Nanobody design against an HTH cro/C1-type domain-containing protein

A loop phenylalanine that offers its backbone for hydrogen bonding marks this site on the target, an HTH cro/C1-type domain-containing protein. All structures and binding effects described here come from computation, not measurement.

Target sequence: MIKLTRLKEMIAEKGQTYKKCAAVIHVSPQTFTKKMHGSSMFGIEEANNLGDFLGMTGKEKIDIFLS

Starting nanobody (VHH): QVQLVESGGGLVQAGGSLRLSCAASGRTSSIFAVGWFRQAPGKEREIVGAIIWRGGNTYYADSVRGRVTISRDYAQNTVYLQMNSLKPEDTAVYYCAATTLILQHLSDLSGNVHYWGQGTQVTVSS

Computed backbone of the complex, before any changes:
């Protein structure tokens, strides 16, 4: 289960926007918003790239995306 | 892009065993999970089971529970389906499938396949 609430908090803590996050994983801002609401799924490469952009450790990536 | 190629199908006697292979190539880093499906004559294609590519967690459909094992070999980018105690009802075309999506439950692979193999025929004679 993806911890979407924690992911939203982390995006805000890092001073990032959904628009920038969307660009990082090569989706539209609309698509990124759907992913953040659970209406669309993250791909494994998308999760990895977003985690790297937000400075996540490997442990954090597993906790947020793969728990 | 990911390509999946199944092998190992054939004719086997009831009660026998068979191991199918699914070789993945291309952008295999994009794969979250690989599964096996089968389609018997006149029936809908159904999931047999699945495995998370990196974590190794597995899921098995009730219809095959206790008779099949799914495993993987990272060095060969290959997923295996070991089938034991085969029955004539197991006769089907078996397909390898992969998803790039992070699934909450591996049973959700049925609605979220991105790549299919060509299929391999398994025939179980009495």
């Amino acid at each position: 289960m993806i911890k979407l609430t924690r992911l939203k908090e982390m995006i805000a803590e890092k001073g990032q926007t959904y628009k920038k996050c969307a660009a990082v994983i090569h989706v539209s801002p609309q698509t990124f918003t759907k992913k953040m609401h659970g209406s669309s799924m993250f791909g494994i490469e998308e999760a990895n790239n977003l985690g790297d952009f937000l400075g996540m450790t490997g442990k954090e990536k597993i906790d947020i995306f793969l728990s | 892009q990911v390509q999946l190629v199944e092998s190992g199908g054939g004719l086997v006697q009831a009660g026998g065993s068979l191991r199918l292979s699914c070789a993945a190539s291309g952008r295999t880093s994009s794969i979250f999970a690989v599964g096996w499906f089968r389609q018997a004559p006149g029936k809908e294609r159904e999931i047999v089971g699945a495995i998370i590519w990196r974590g190794g967690n597995t899921y098995y459909a009730d219809s095959v529970r206790g008779r099949v094992t799914i495993s993987r070999d990272y060095a060969q980018n290959t997923v295996y389906l070991q089938m034991n105690s085969l029955k004539p009802e197991d006769t089907a075309v078996y397909y390898c499938a992969a998803t790039t999506l992070i699934l909450q439950h591996l049973s959700d692979l049925s609605g979220n396949v991105h790549y299919w193999g060509q299929g391999t025929q398994v025939t179980v004679s009495s």

Numbering is sequential along each chain, not by an antibody scheme. At the start, binder CDR3 lies along target M41 to I44, including that phenylalanine, F42, while CDR1 meets target E45. Each trial mutates the baseline, the best binder design so far.

Trial 1 is L101F + I102V + N112S in CDR3. L101 and N112 rest on target M41, while I102 pairs backbones with target F42 and touches G43, I44 and L66. In silico the variant underperforms badly and is dropped. It has no reliable predicted pose, so contacts cannot say which mutation is responsible.

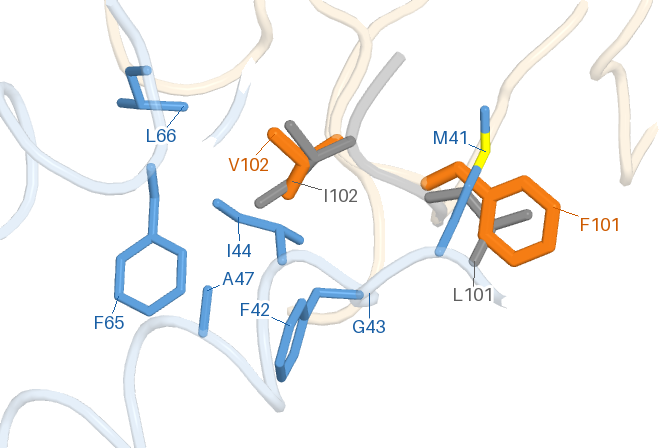
I102V and L101F near target M41, F42 and I44, with old side chains gray, new ones orange and target residues blue. Dashes in these pictures mark polar contacts in a single prediction; the description keeps to bonds found in a majority of the models.

Trial 2 makes L101Y alone, replacing the leucine on target M41. It outperforms the baseline in silico and is kept. The tyrosine stays on that methionine and binder L103 joins it, though I102 loses its packing against target F42. An aromatic face may suit the flexible, sulfur-bearing side chain.

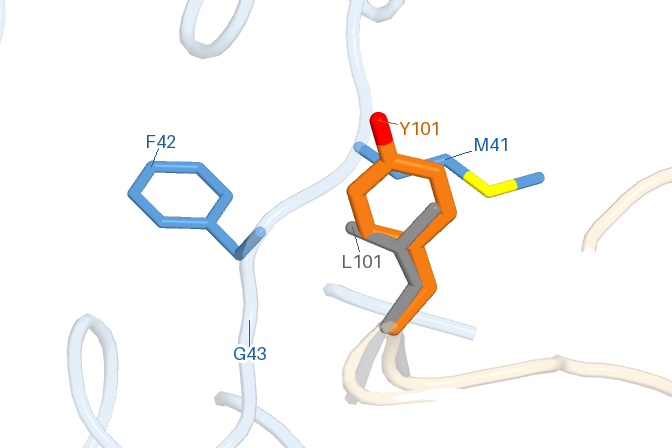
L101Y beside target M41, F42 and G43.

Trial 3, S29F, replaces a CDR1 serine that hydrogen-bonds to target E45. The result underperforms in silico and is set aside. The ring lies against the glutamate, probably a poor exchange for a polar partner.

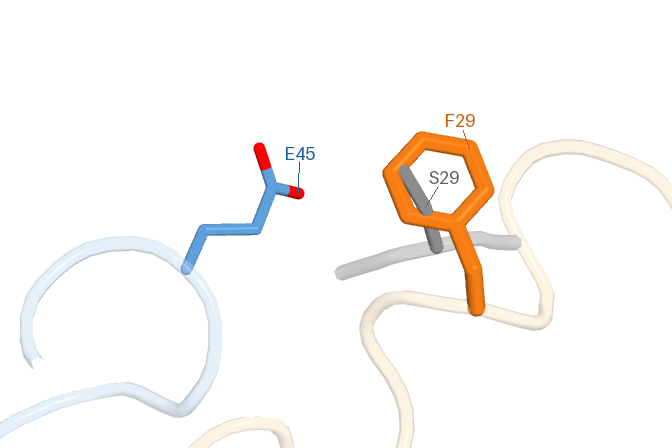
S29F next to target E45.

Trial 4 is S29F + G55V, changing the same serine on target E45 and a CDR2 glycine with no steady contact. This pair outperforms in silico and becomes the baseline. F29 again lies against target E45. Binder V55, F32 and R54 gather on target L66, I102 trades that leucine for target I2, and L103 loses its packing on target M41. Comparison with trial 3 credits G55V, probably for helping to cover the leucine.

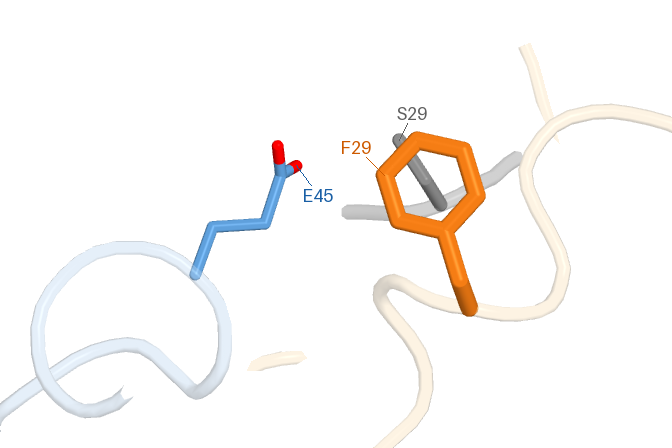
The S29F mutation with target E45.

Trial 5, V34I + R54I, alters a CDR1 valine without steady target contact and the CDR2 arginine on target L66. It outperforms in silico, and both mutations carry forward. I34 still has no steady partner, and I54 keeps the leucine contact. A nonpolar neighbor plausibly suits leucine better, although neither mutation is tested alone.

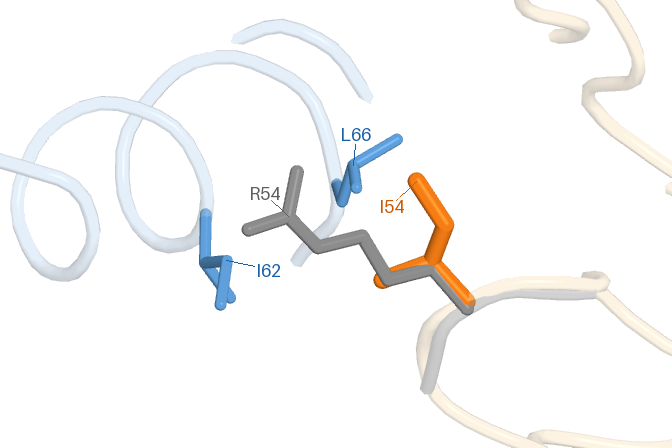
R54I near target I62 and L66.

Trial 6 combines I31L + T100S + L103F. I31 grazes target I44, T100 makes a backbone hydrogen bond with it, and L103 brushes target M1 and M41. The combination underperforms in silico by a wide margin. The backbone bond survives and binder Q104 and D108 gain contacts, but F32 and I52 lose target M1, and F29 loses target E45. Those losses may outweigh the gains.

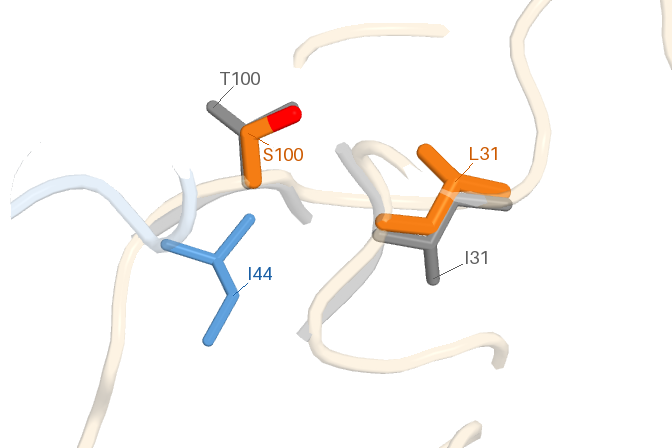
T100S and I31L around target I44.

Trial 7 is I102T. The isoleucine sits among target I2, F42, G43, I44 and F65, pairing backbones with F42. This single mutation greatly underperforms in silico. Threonine keeps the backbone bond and adds another hydrogen bond to target F42, but the packing disappears, as do CDR1's contacts with target E45. New hydrogen bonds here and elsewhere apparently cannot replace nonpolar bulk in this pocket.

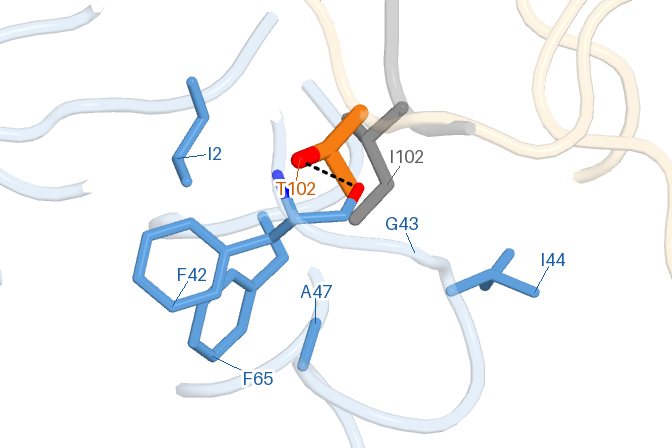
I102T among target I2, F42, I44 and F65.

Trial 8 makes S30G + I31M + Y101P, where S30 touches target E45, I31 grazes target I44 and Y101 covers target M41. It underperforms severely in silico, and no dependable pose emerges. Proline may distort CDR3 beside the bond to target F42, but its effect is not isolated.

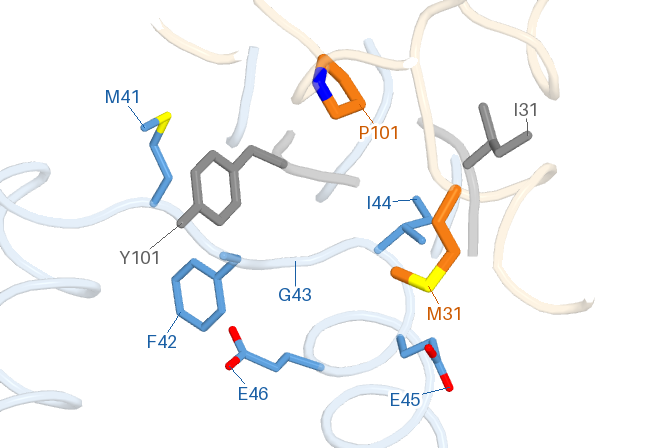
I31M and Y101P laid onto the baseline pose, near target M41, I44 and E45.

Trial 9, R27E + Y101F, changes the arginine salt-bridged to target E45 and the tyrosine on target M41. In silico, it underperforms. E27 has no steady contact, while F101 stays on the methionine. Repulsion between the glutamates or loss of the tyrosine hydroxyl could be the cost.

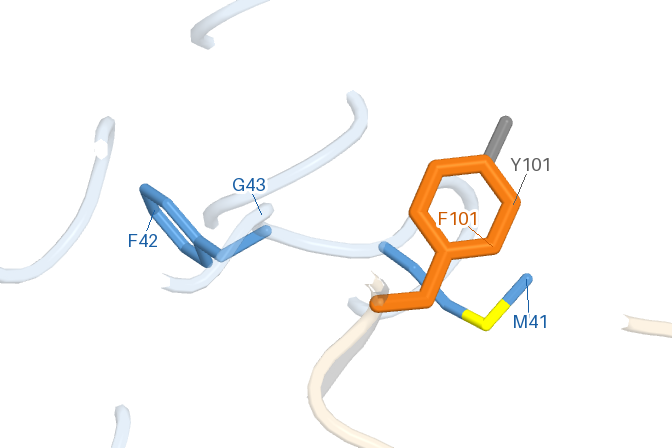
Y101F beside target M41, F42 and G43.

Trial 10 is S30W + F32W in CDR1. S30 touches target E45, and F32 spans target M1, I44 and L66. The pair underperforms heavily in silico. W30 reaches target I44, E45 and N48, but W32 retains only I44, and the salt bridge from binder R27 is among other contacts lost. Two tryptophans are probably too bulky here.

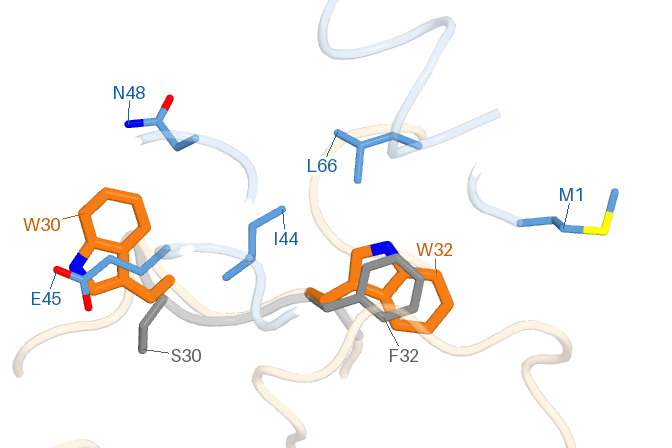
S30W and F32W with target M1, I44, E45, N48 and L66.

Trial 11 makes R27K + I31L + V55S. R27 forms the salt bridge to target E45, I31 grazes target I44, and V55 rests on target L66. The variant outperforms in silico and replaces the baseline from trial 5. S55 still touches the leucine and now hydrogen-bonds to its backbone, while binder I52, N57 and Y59 gain target L66, S67 and M1, respectively. L31 remains marginal. CDR1's contacts with target E45 and the backbone bond from binder T100 are lost. Broader CDR2 contact seems to more than compensate, though no single mutation can be credited.

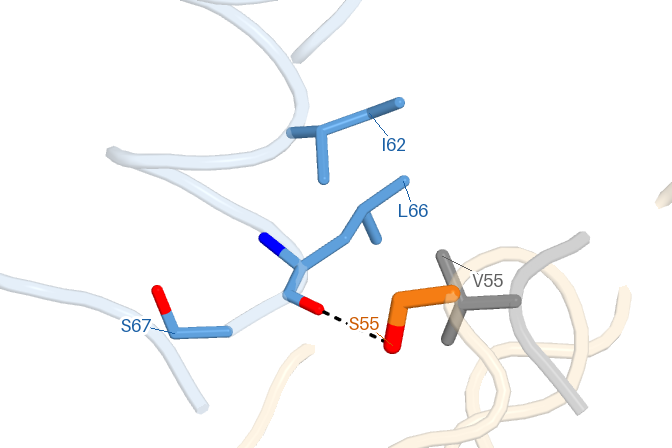
V55S near target I62, L66 and S67.

Trial 12, L103R, replaces a leucine that pairs backbones with target I2 and leans on target M41. It underperforms sharply in silico, with no trustworthy pose. A charged side chain is probably unwelcome between these nonpolar residues.

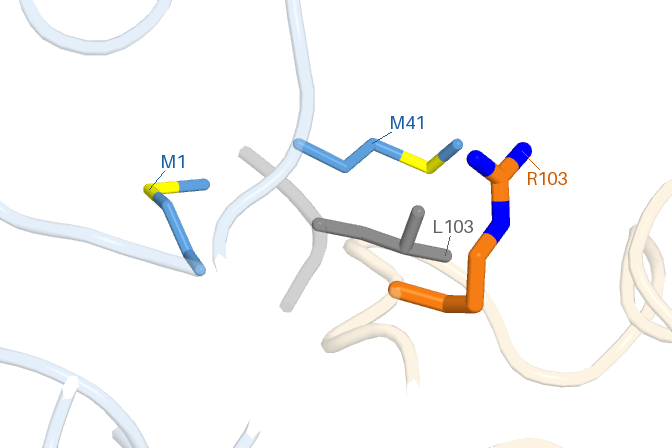
L103R with target M1 and M41.

Trial 13 is Y101R + L103R + D108G. All three original residues touch target M41, and L103 also bonds to target I2. This set also underperforms greatly in silico and gives no reliable pose. Given trial 12, L103R could suffice, so little follows about the other two.

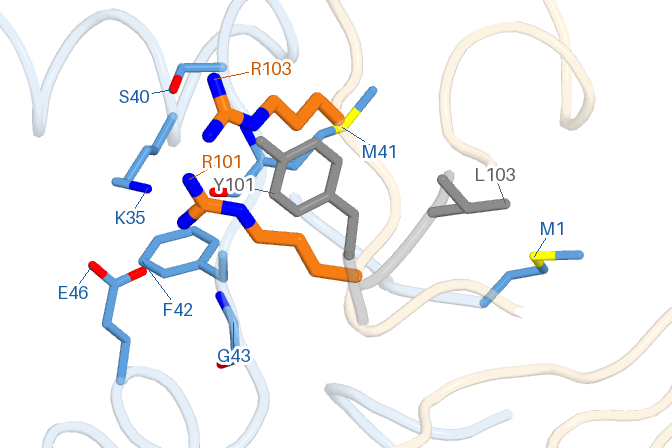
Y101R and L103R laid onto the baseline pose, near target M1, M41 and F42.

Trial 14, I54W + I102R, changes the isoleucine on target L66 and the one in the pocket by target F42. In silico it underperforms by far, and its placement is uncertain. Burying arginine in a nonpolar pocket is a likely cause, though the tryptophan may contribute.

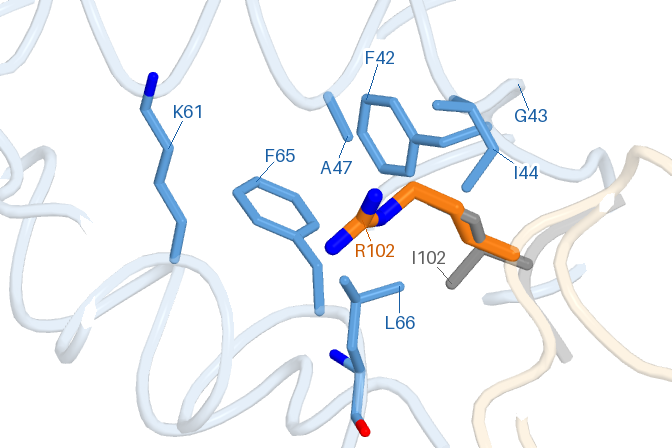
I102R laid onto the baseline pose, among target F42, I44, F65 and L66.

Trial 15 combines S30F + H105V + L106A. S30 only brushes target I44, and the other two only brush target M1. The variant strongly underperforms in silico. F30 presses on target I44 and E45, V105 and A106 have no steady contact, and binder F32 and I52 lose target M1. As in trial 10, a large residue at binder position 30 may tilt the nanobody away from that methionine.

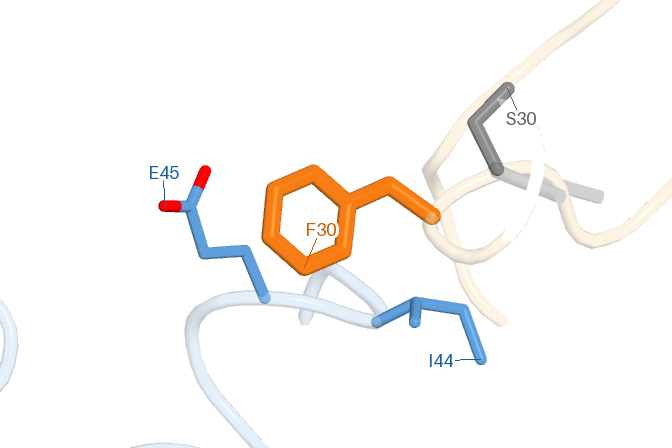
S30F beside target I44 and E45.

Trial 16 is S55L + I102L. S55 hydrogen-bonds to the backbone of target L66, and I102 fills the pocket by target F42. It underperforms in silico by a large margin. L102 keeps the same partners, but L55 loses the hydrogen bond, binder F32 and I52 lose target M1, and I52 also loses target L66. Either extra bulk at 55 or different branching at 102 could shift the fit.

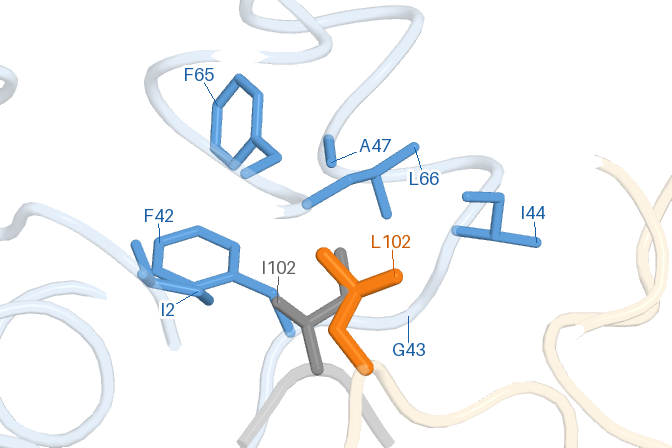
I102L among target I2, F42, I44 and F65.

The best design is that of trial 11, carrying R27K + S29F + I31L + V34I + R54I + G55S + L101Y. It far outperforms the start in silico, and its interface is predicted with confidence.

Final nanobody: QVQLVESGGGLVQAGGSLRLSCAASGKTFSLFAIGWFRQAPGKEREIVGAIIWISGNTYYADSVRGRVTISRDYAQNTVYLQMNSLKPEDTAVYYCAATTYILQHLSDLSGNVHYWGQGTQVTVSS

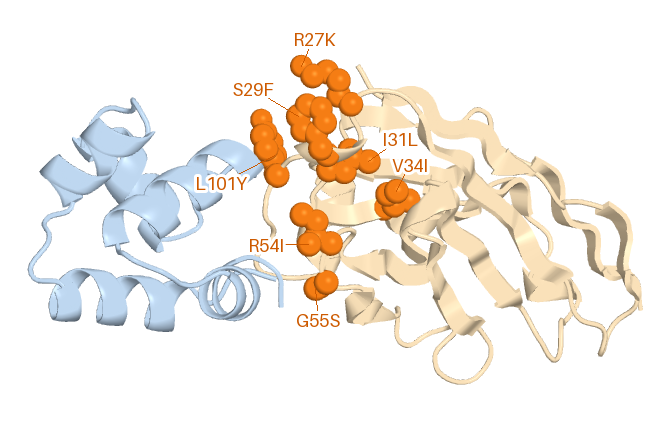
The final complex, with the target pale blue, the binder pale orange and side chains that differ from the start as orange spheres.

Against this target, the predictions favor a CDR3 that pairs backbones with target F42 and I2, with binder I102 filling the nonpolar pocket and Y101 and L103 covering target M41. They also favor enclosing target M1, L66 and S67 with binder F32 and CDR2: nonpolar side chains at 52 and 54, a small one able to hydrogen-bond at 55, and N57 and Y59 alongside. Contact with target E45 appears dispensable when CDR2 is well engaged. The predictions disfavor threonine at binder position 102 and arginine at 103 and, on the weaker evidence of combined mutations, arginine at 102, proline at 101 and large aromatics at 30.